Edits to a minibinder against Perkinsus glutathione S-transferase

The target is glutathione S-transferase from Perkinsus: MSDLVLYTFLPSNNCLRVEMTLREKGLPYERKEIDIFKGEHKTKEYLAINPRGTVPCLAHGPILIQDSVAAMQYLDMAFPNQASHRRSLGLTIIPQACLQYIYDFLQNLNTKNISFKVVFDKKSKSDLTDEAEALLKELSLWEGYLQGKEYLVEDFTLADIAVFPVVSQLRQWLGLDLEKYPNLGRWYRNMRGRPSIKDHPYFTCDEKIDEIFGTVAEKRLVFRD

The starting binder is: MEIRAEKLRFRVKGKEVRATVVSFKHDGEENFEAIVYVEGLLYAIPVRSPESGEREAKEYLSQ

Computed backbone of the complex, before any changes:
């Protein structure tokens, strides 16, 4: 029996990344919502669990992992195969190509995600022209990475789980239209159809985001030709 | 499952690195497996064993 606990915030793309991994592996876990909008991540109660006050936070017995990608790697290594709960392990290492895409994502795509600036800092399209151009140019590289492949490494891996929440957030929060990125669009639809994802409430939390924005949906049209 | 955590401090390129070797062994298994969770790094480093964790992390971070 697993004693996994995920401290999470539903709109968070980082939290979605860990939850996708748990679900893909069929791992039972206790889900504990930490409402960032209500400041619950700063309470004495939560800081006693995670002194950094961040989400996601994955707890497993005495282990506490506060970074989403590190949590994914831990889960993959500790629970390598749902069909076989145990196997001889001496060489369970994320494939090098997978790690290269994760590193590239963390350094290049994740750093260009402007969703928070538009949504919470109330920046307009004209405020963020250079940043949006840089992001769209970066997405063109990821479009190219997927040429002729169903997933980033060919087969479904942690690299796809690492990247997907950011692309989803860009679509849901900023209205990113993937028509100009046919490979990303195909990949996105495939990811959205996975059992670990398709019924996840992350994809119906727009009402919560709209409450923050008010009713001004046009800010979600940041990306145009 | 038996789970252990060992804190590490070492230097790479003149900078102090703080890390934790997270080790685990499933019931009925002979060997521990490990990852190295480095403070300030956004991902963990899988390593071959708890004993090699510091060396492998140093090698990785030196690249």

Every structure and outcome here is a computed prediction, with no lab measurement behind it.

Design 1. The binder variant with F to V at position 24 gains a great deal of predicted affinity. The starting binder cannot be placed reliably on the target, whereas V24, on the second strand, rests against the target's helical residues M77 and A78. Plausibly, a compact hydrophobic side chain fits where a ring is too bulky. This design becomes the incumbent, the one we edit and compare against.

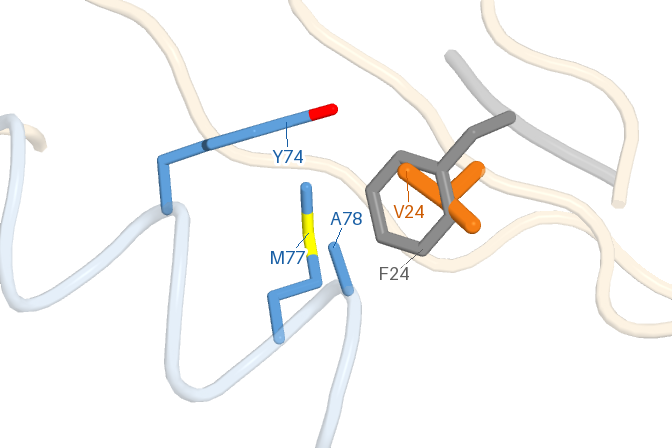
F to V at position 24, with the old side chain gray, the new one orange, and target Y74, M77 and A78 blue. Only one of the repeated predictions is pictured each time, with dashes for its possible hydrogen bonds; the text follows the consensus of the predictions, so the two can differ.

Design 2. It would seem that I to L at position 3, I to L at position 35 and L to H at position 42 leave predicted affinity higher. On the first strand, L3 keeps target H60, P62 and I63. On the third, L35 adds target Q73 to Y74 and M77. Loop residue H42 trades packing against target L106 for glancing contacts with D67, V69, A70 and L106. We cannot divide the credit, and all three edits enter the incumbent.

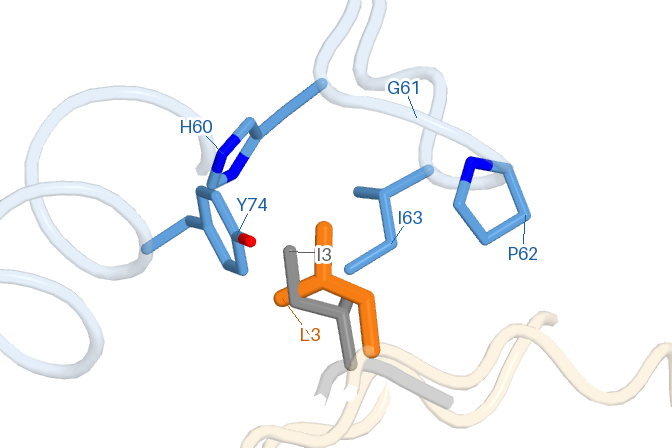
I to L at position 3, beside target H60, P62 and I63.

Design 3. We log M to L at position 1 and S to F at position 23. Predicted affinity: much worse. L1 still meets target F79, F23 gives up serine's faint contacts with target I63 and M77, and binder A5 loses target P62. These small shifts do not explain so large a drop.

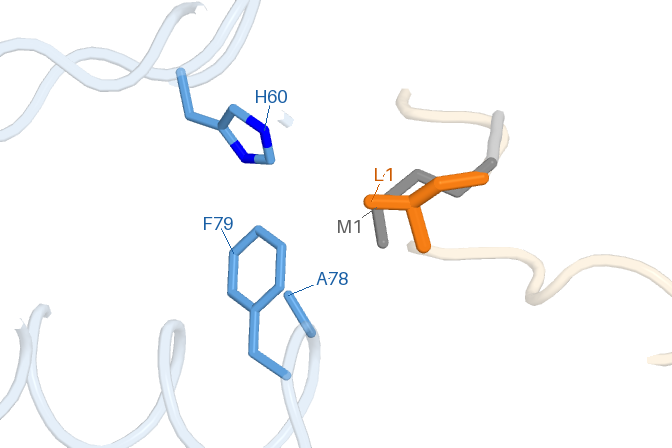
M to L at position 1, near target H60, A78 and F79.

Design 4. The modelled outcome of A to I at position 34 and P to Q at position 46 is a large loss of engagement. Residue 34 only grazes target M77 either way. Q46 gains a hydrogen bond to the backbone of target T92, but binder Y43 loses target L106. Removing proline may loosen the loop, though either edit could be responsible.

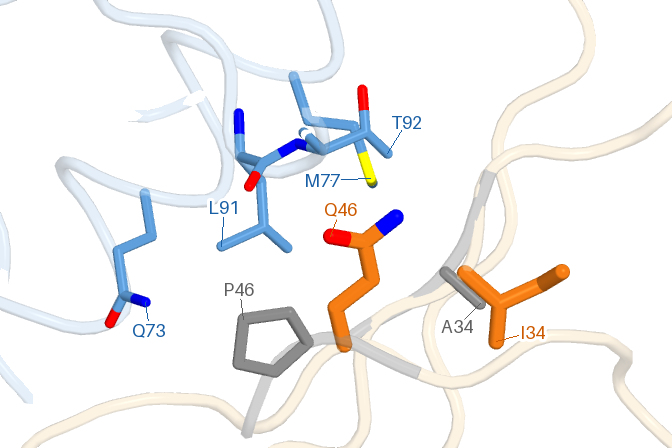
P to Q at position 46 and A to I at position 34, with target M77 and T92.

Design 5. With M to I at position 1, E to K at position 39 and A to M at position 44, the predicted interaction is greatly weakened. I1 keeps target F79. K39 replaces a salt bridge to target R52 with a like charge, which probably repels it. M44 reaches target I65 and Y74, but binder V24 and H26 lose target M77, perhaps through crowding.

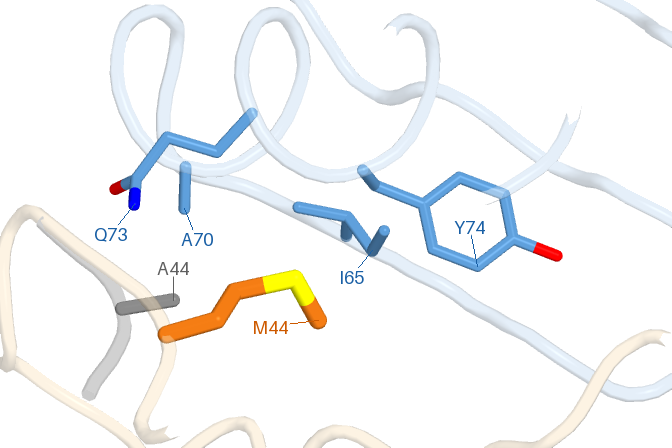
A to M at position 44, among target I65, A70, Q73 and Y74.

Design 6. Upon V to L at position 24 and Y to K at position 37, the complex is expected to form far less readily. L24 keeps valine's partners. K37 makes a salt bridge with target D67, but gives up tyrosine's packing against target I65 and Q66 and its hydrogen bonds to the backbone nearby. Binder M1 and A5 also lose contacts. The new charge pair apparently cannot compensate.

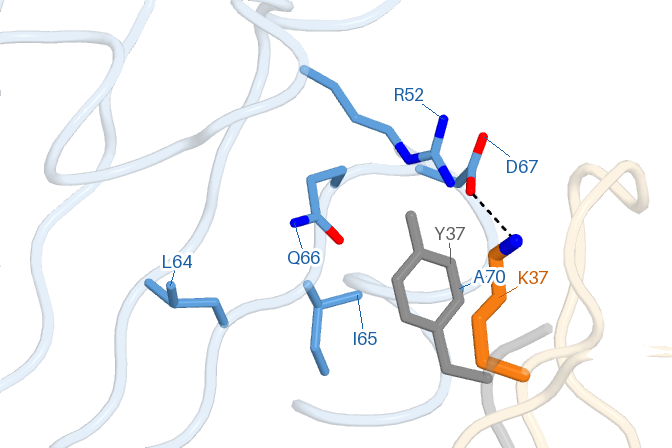
Y to K at position 37, beside target I65, Q66, D67 and A70.

Design 7. The variant with Y to D at position 37 and A to F at position 44 loses much of its predicted affinity. No reliable complex emerges, so we reason from the incumbent. D37 would bring negative charge near target D67, and F44 might crowd target A70 and disturb the backbone hydrogen bond to target Q73.

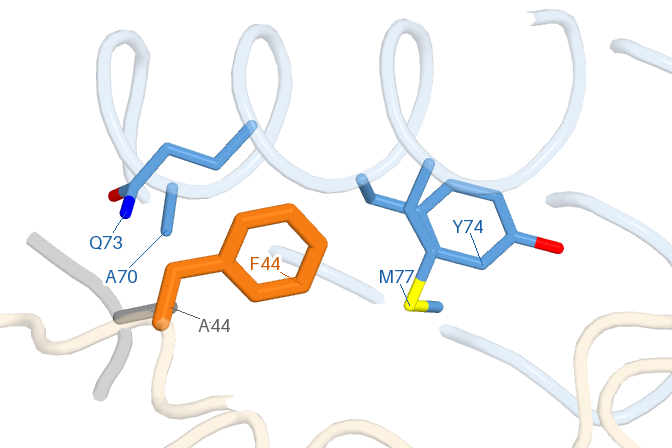
A to F at position 44, laid onto the incumbent's pose, with target A70, Q73 and Y74.

Design 8. It would seem that L to Y at position 35 and E to D at position 39 leave computed affinity far lower. Y35 loses target Y74, while the shorter D39 keeps the salt bridge to target R52 without the packing. Binder L3 and A5 both lose target P62, suggesting that the sheet sits differently.

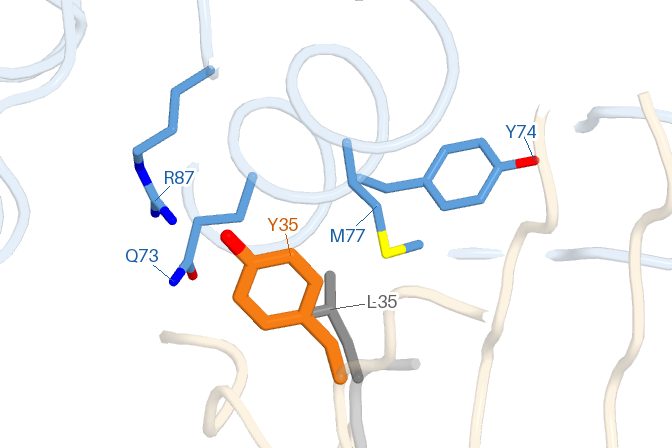
L to Y at position 35, near target Q73, Y74 and M77.

Design 9. We log R to P at position 4 and L to F at position 35. Predicted affinity: sharply worsened. In the incumbent, R4 only brushes target I63 and L35 lies against the target helix; now the binder's placement is uncertain. Proline, lacking an amide hydrogen, may disrupt the first strand, and phenylalanine may be too large.

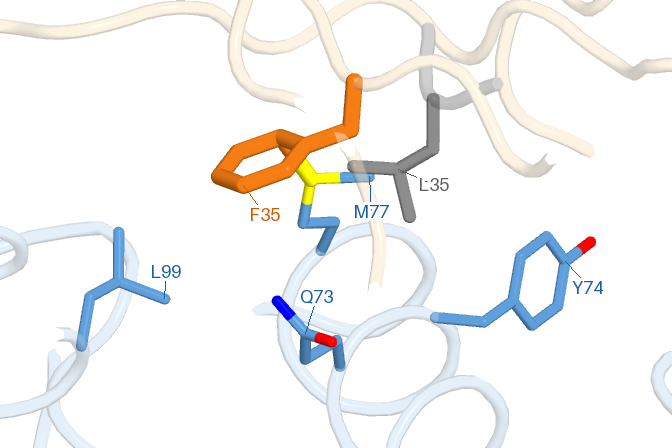
L to F at position 35, with target Q73, Y74 and M77.

Design 10. For V to A at position 24 and L to I at position 35, the computed outcome is a large loss of engagement. Where valine covers target Y74, M77 and A78, alanine just skims M77. I35 keeps leucine's partners, but binder Y37 loses its hydrogen bond to the backbone of target D67. Underfilling at position 24 is a likely contributor, though it is not isolated.

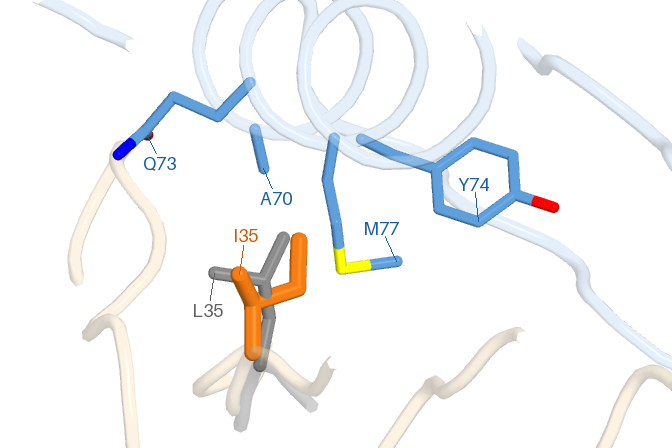
L to I at position 35, beside target Q73, Y74 and M77.

Design 11. With E to D at position 33 and Y to F at position 43, the modelled interaction is roughly preserved. D33 stays against target M77 and adds a salt bridge to target R87. F43 holds target Y103 and L106 as tyrosine does, suggesting that the ring matters more than the hydroxyl. The incumbent stands.

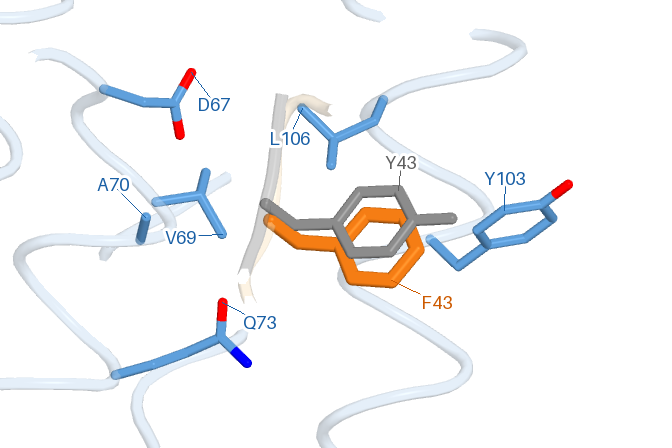
Y to F at position 43, near target V69, Y103 and L106.

Design 12. Upon Y to H at position 37, E to D at position 39 and A to V at position 44, the complex is predicted to form far less readily. There is no dependable arrangement to inspect. The original residues hold target I65 through D67, R52, and A70 and Q73 respectively, so several attachments may suffer at once.

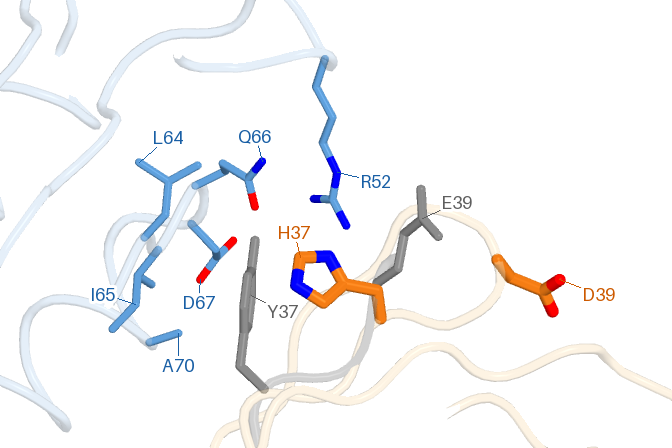
Y to H at position 37 and E to D at position 39, laid onto the incumbent's pose, with target R52, I65 and D67.

Design 13. The variant with E to D at position 33 and Y to L at position 37 gains predicted affinity. D33 keeps target M77. L37 retains only target I65, shedding tyrosine's hydrogen bonds, while binder A44 adds packing against target Q73. Those hydrogen bonds appear dispensable, although the contacts do not readily explain the gain. Both edits pass into the incumbent.

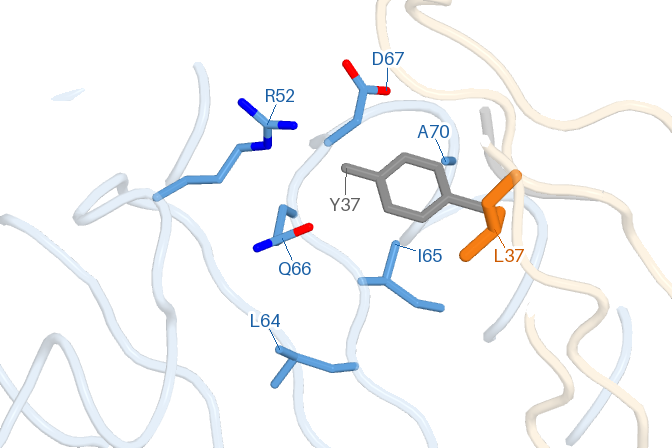
Y to L at position 37, beside target I65, Q66 and D67.

Design 14. It would seem that R to T at position 4, A to Y at position 5 and R to M at position 48 leave modelled affinity much lower. Positions 4 and 48 have little target contact before or after. Y5 adds target P62 to I63, but binder L3 loses target H60 and P62, and binder V24 loses target Y74. The ring may be lifting its neighbours away.

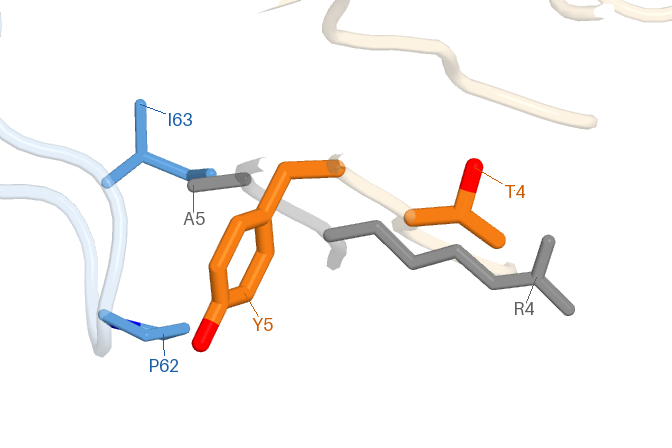
A to Y at position 5 and R to T at position 4, with target P62 and I63.

Design 15. We log V to L at position 22, Y to Q at position 43 and A to N at position 44. Expected affinity: far worse. L22 picks up target I65 as binder L37 loses it. Q43 hydrogen bonds to target Y103 but leaves L106, and N44 bonds to the backbone of target A70. The new polar contacts may not repay the cost of shedding water and losing hydrophobic packing.

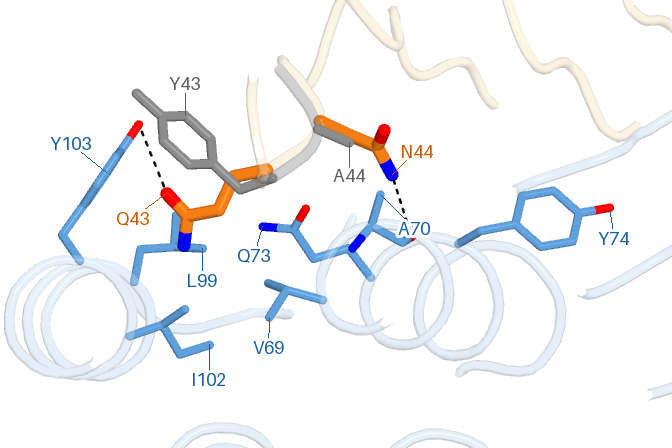
Y to Q at position 43 and A to N at position 44, with target A70, Q73 and Y103.

Design 16. The predicted outcome of V to Y at position 24, D to Y at position 33 and L to W at position 35 is a large loss of engagement. The binder finds no convincing seat. All three original residues touch target M77, so three aromatic replacements probably overfill that space.

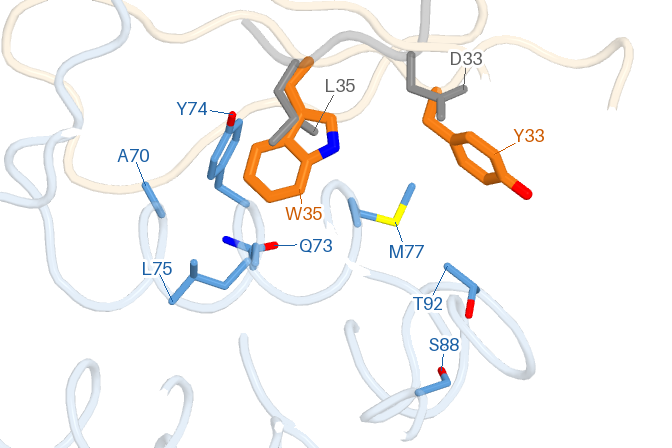
L to W at position 35 and D to Y at position 33, with target Q73, Y74 and M77.

Design 17. With F to Q at position 32, the computed interaction is weakened. Neither side chain contacts the target consistently from this loop, yet binder L3, L37 and A44 lose packing against target I63, I65 and Q73 respectively. The effect looks indirect, perhaps acting through the binder's own fold.

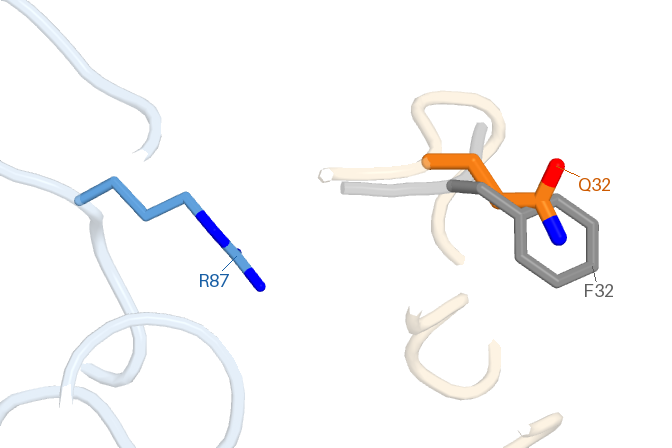
F to Q at position 32, with target R87.

The best of the series is design 13, predicted to bind far better than the start. It carries L3, V24, D33, L35, L37 and H42 in place of the starting residues: MELRAEKLRFRVKGKEVRATVVSVKHDGEENFDALVLVEGLHYAIPVRSPESGEREAKEYLSQ

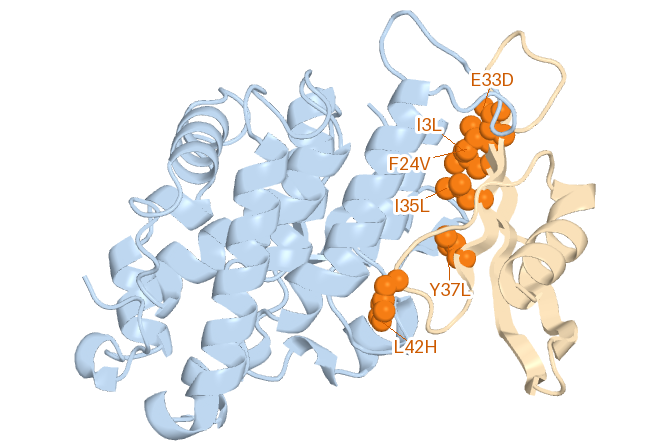
The final complex, with the target pale blue, the binder pale orange and the side chains that differ from the start as orange spheres.

So what does this target want? The predictions favor a sheet of modestly sized hydrophobic side chains: binder V24 and L35 against the target helix around Y74 and M77, and binder L3, A5, V22 and L37 along target H60 through I65. Position 24 has the clearest evidence, since valine replaces phenylalanine there with no other edit. In the binder's loops, they favor glutamate at 39 facing target R52, an aromatic ring at 43 against target Y103 and L106, and alanine at 44, whose backbone bonds to target Q73. They also favor keeping binder F32.

The cautions rest mostly on combined edits. The predictions disfavor aromatic bulk at binder positions 5, 24 and 35, larger side chains at 44, charge at 37, positive charge at 39 and proline in the first strand. An extra hydrogen bond or salt bridge does not appear to make up for disturbed packing.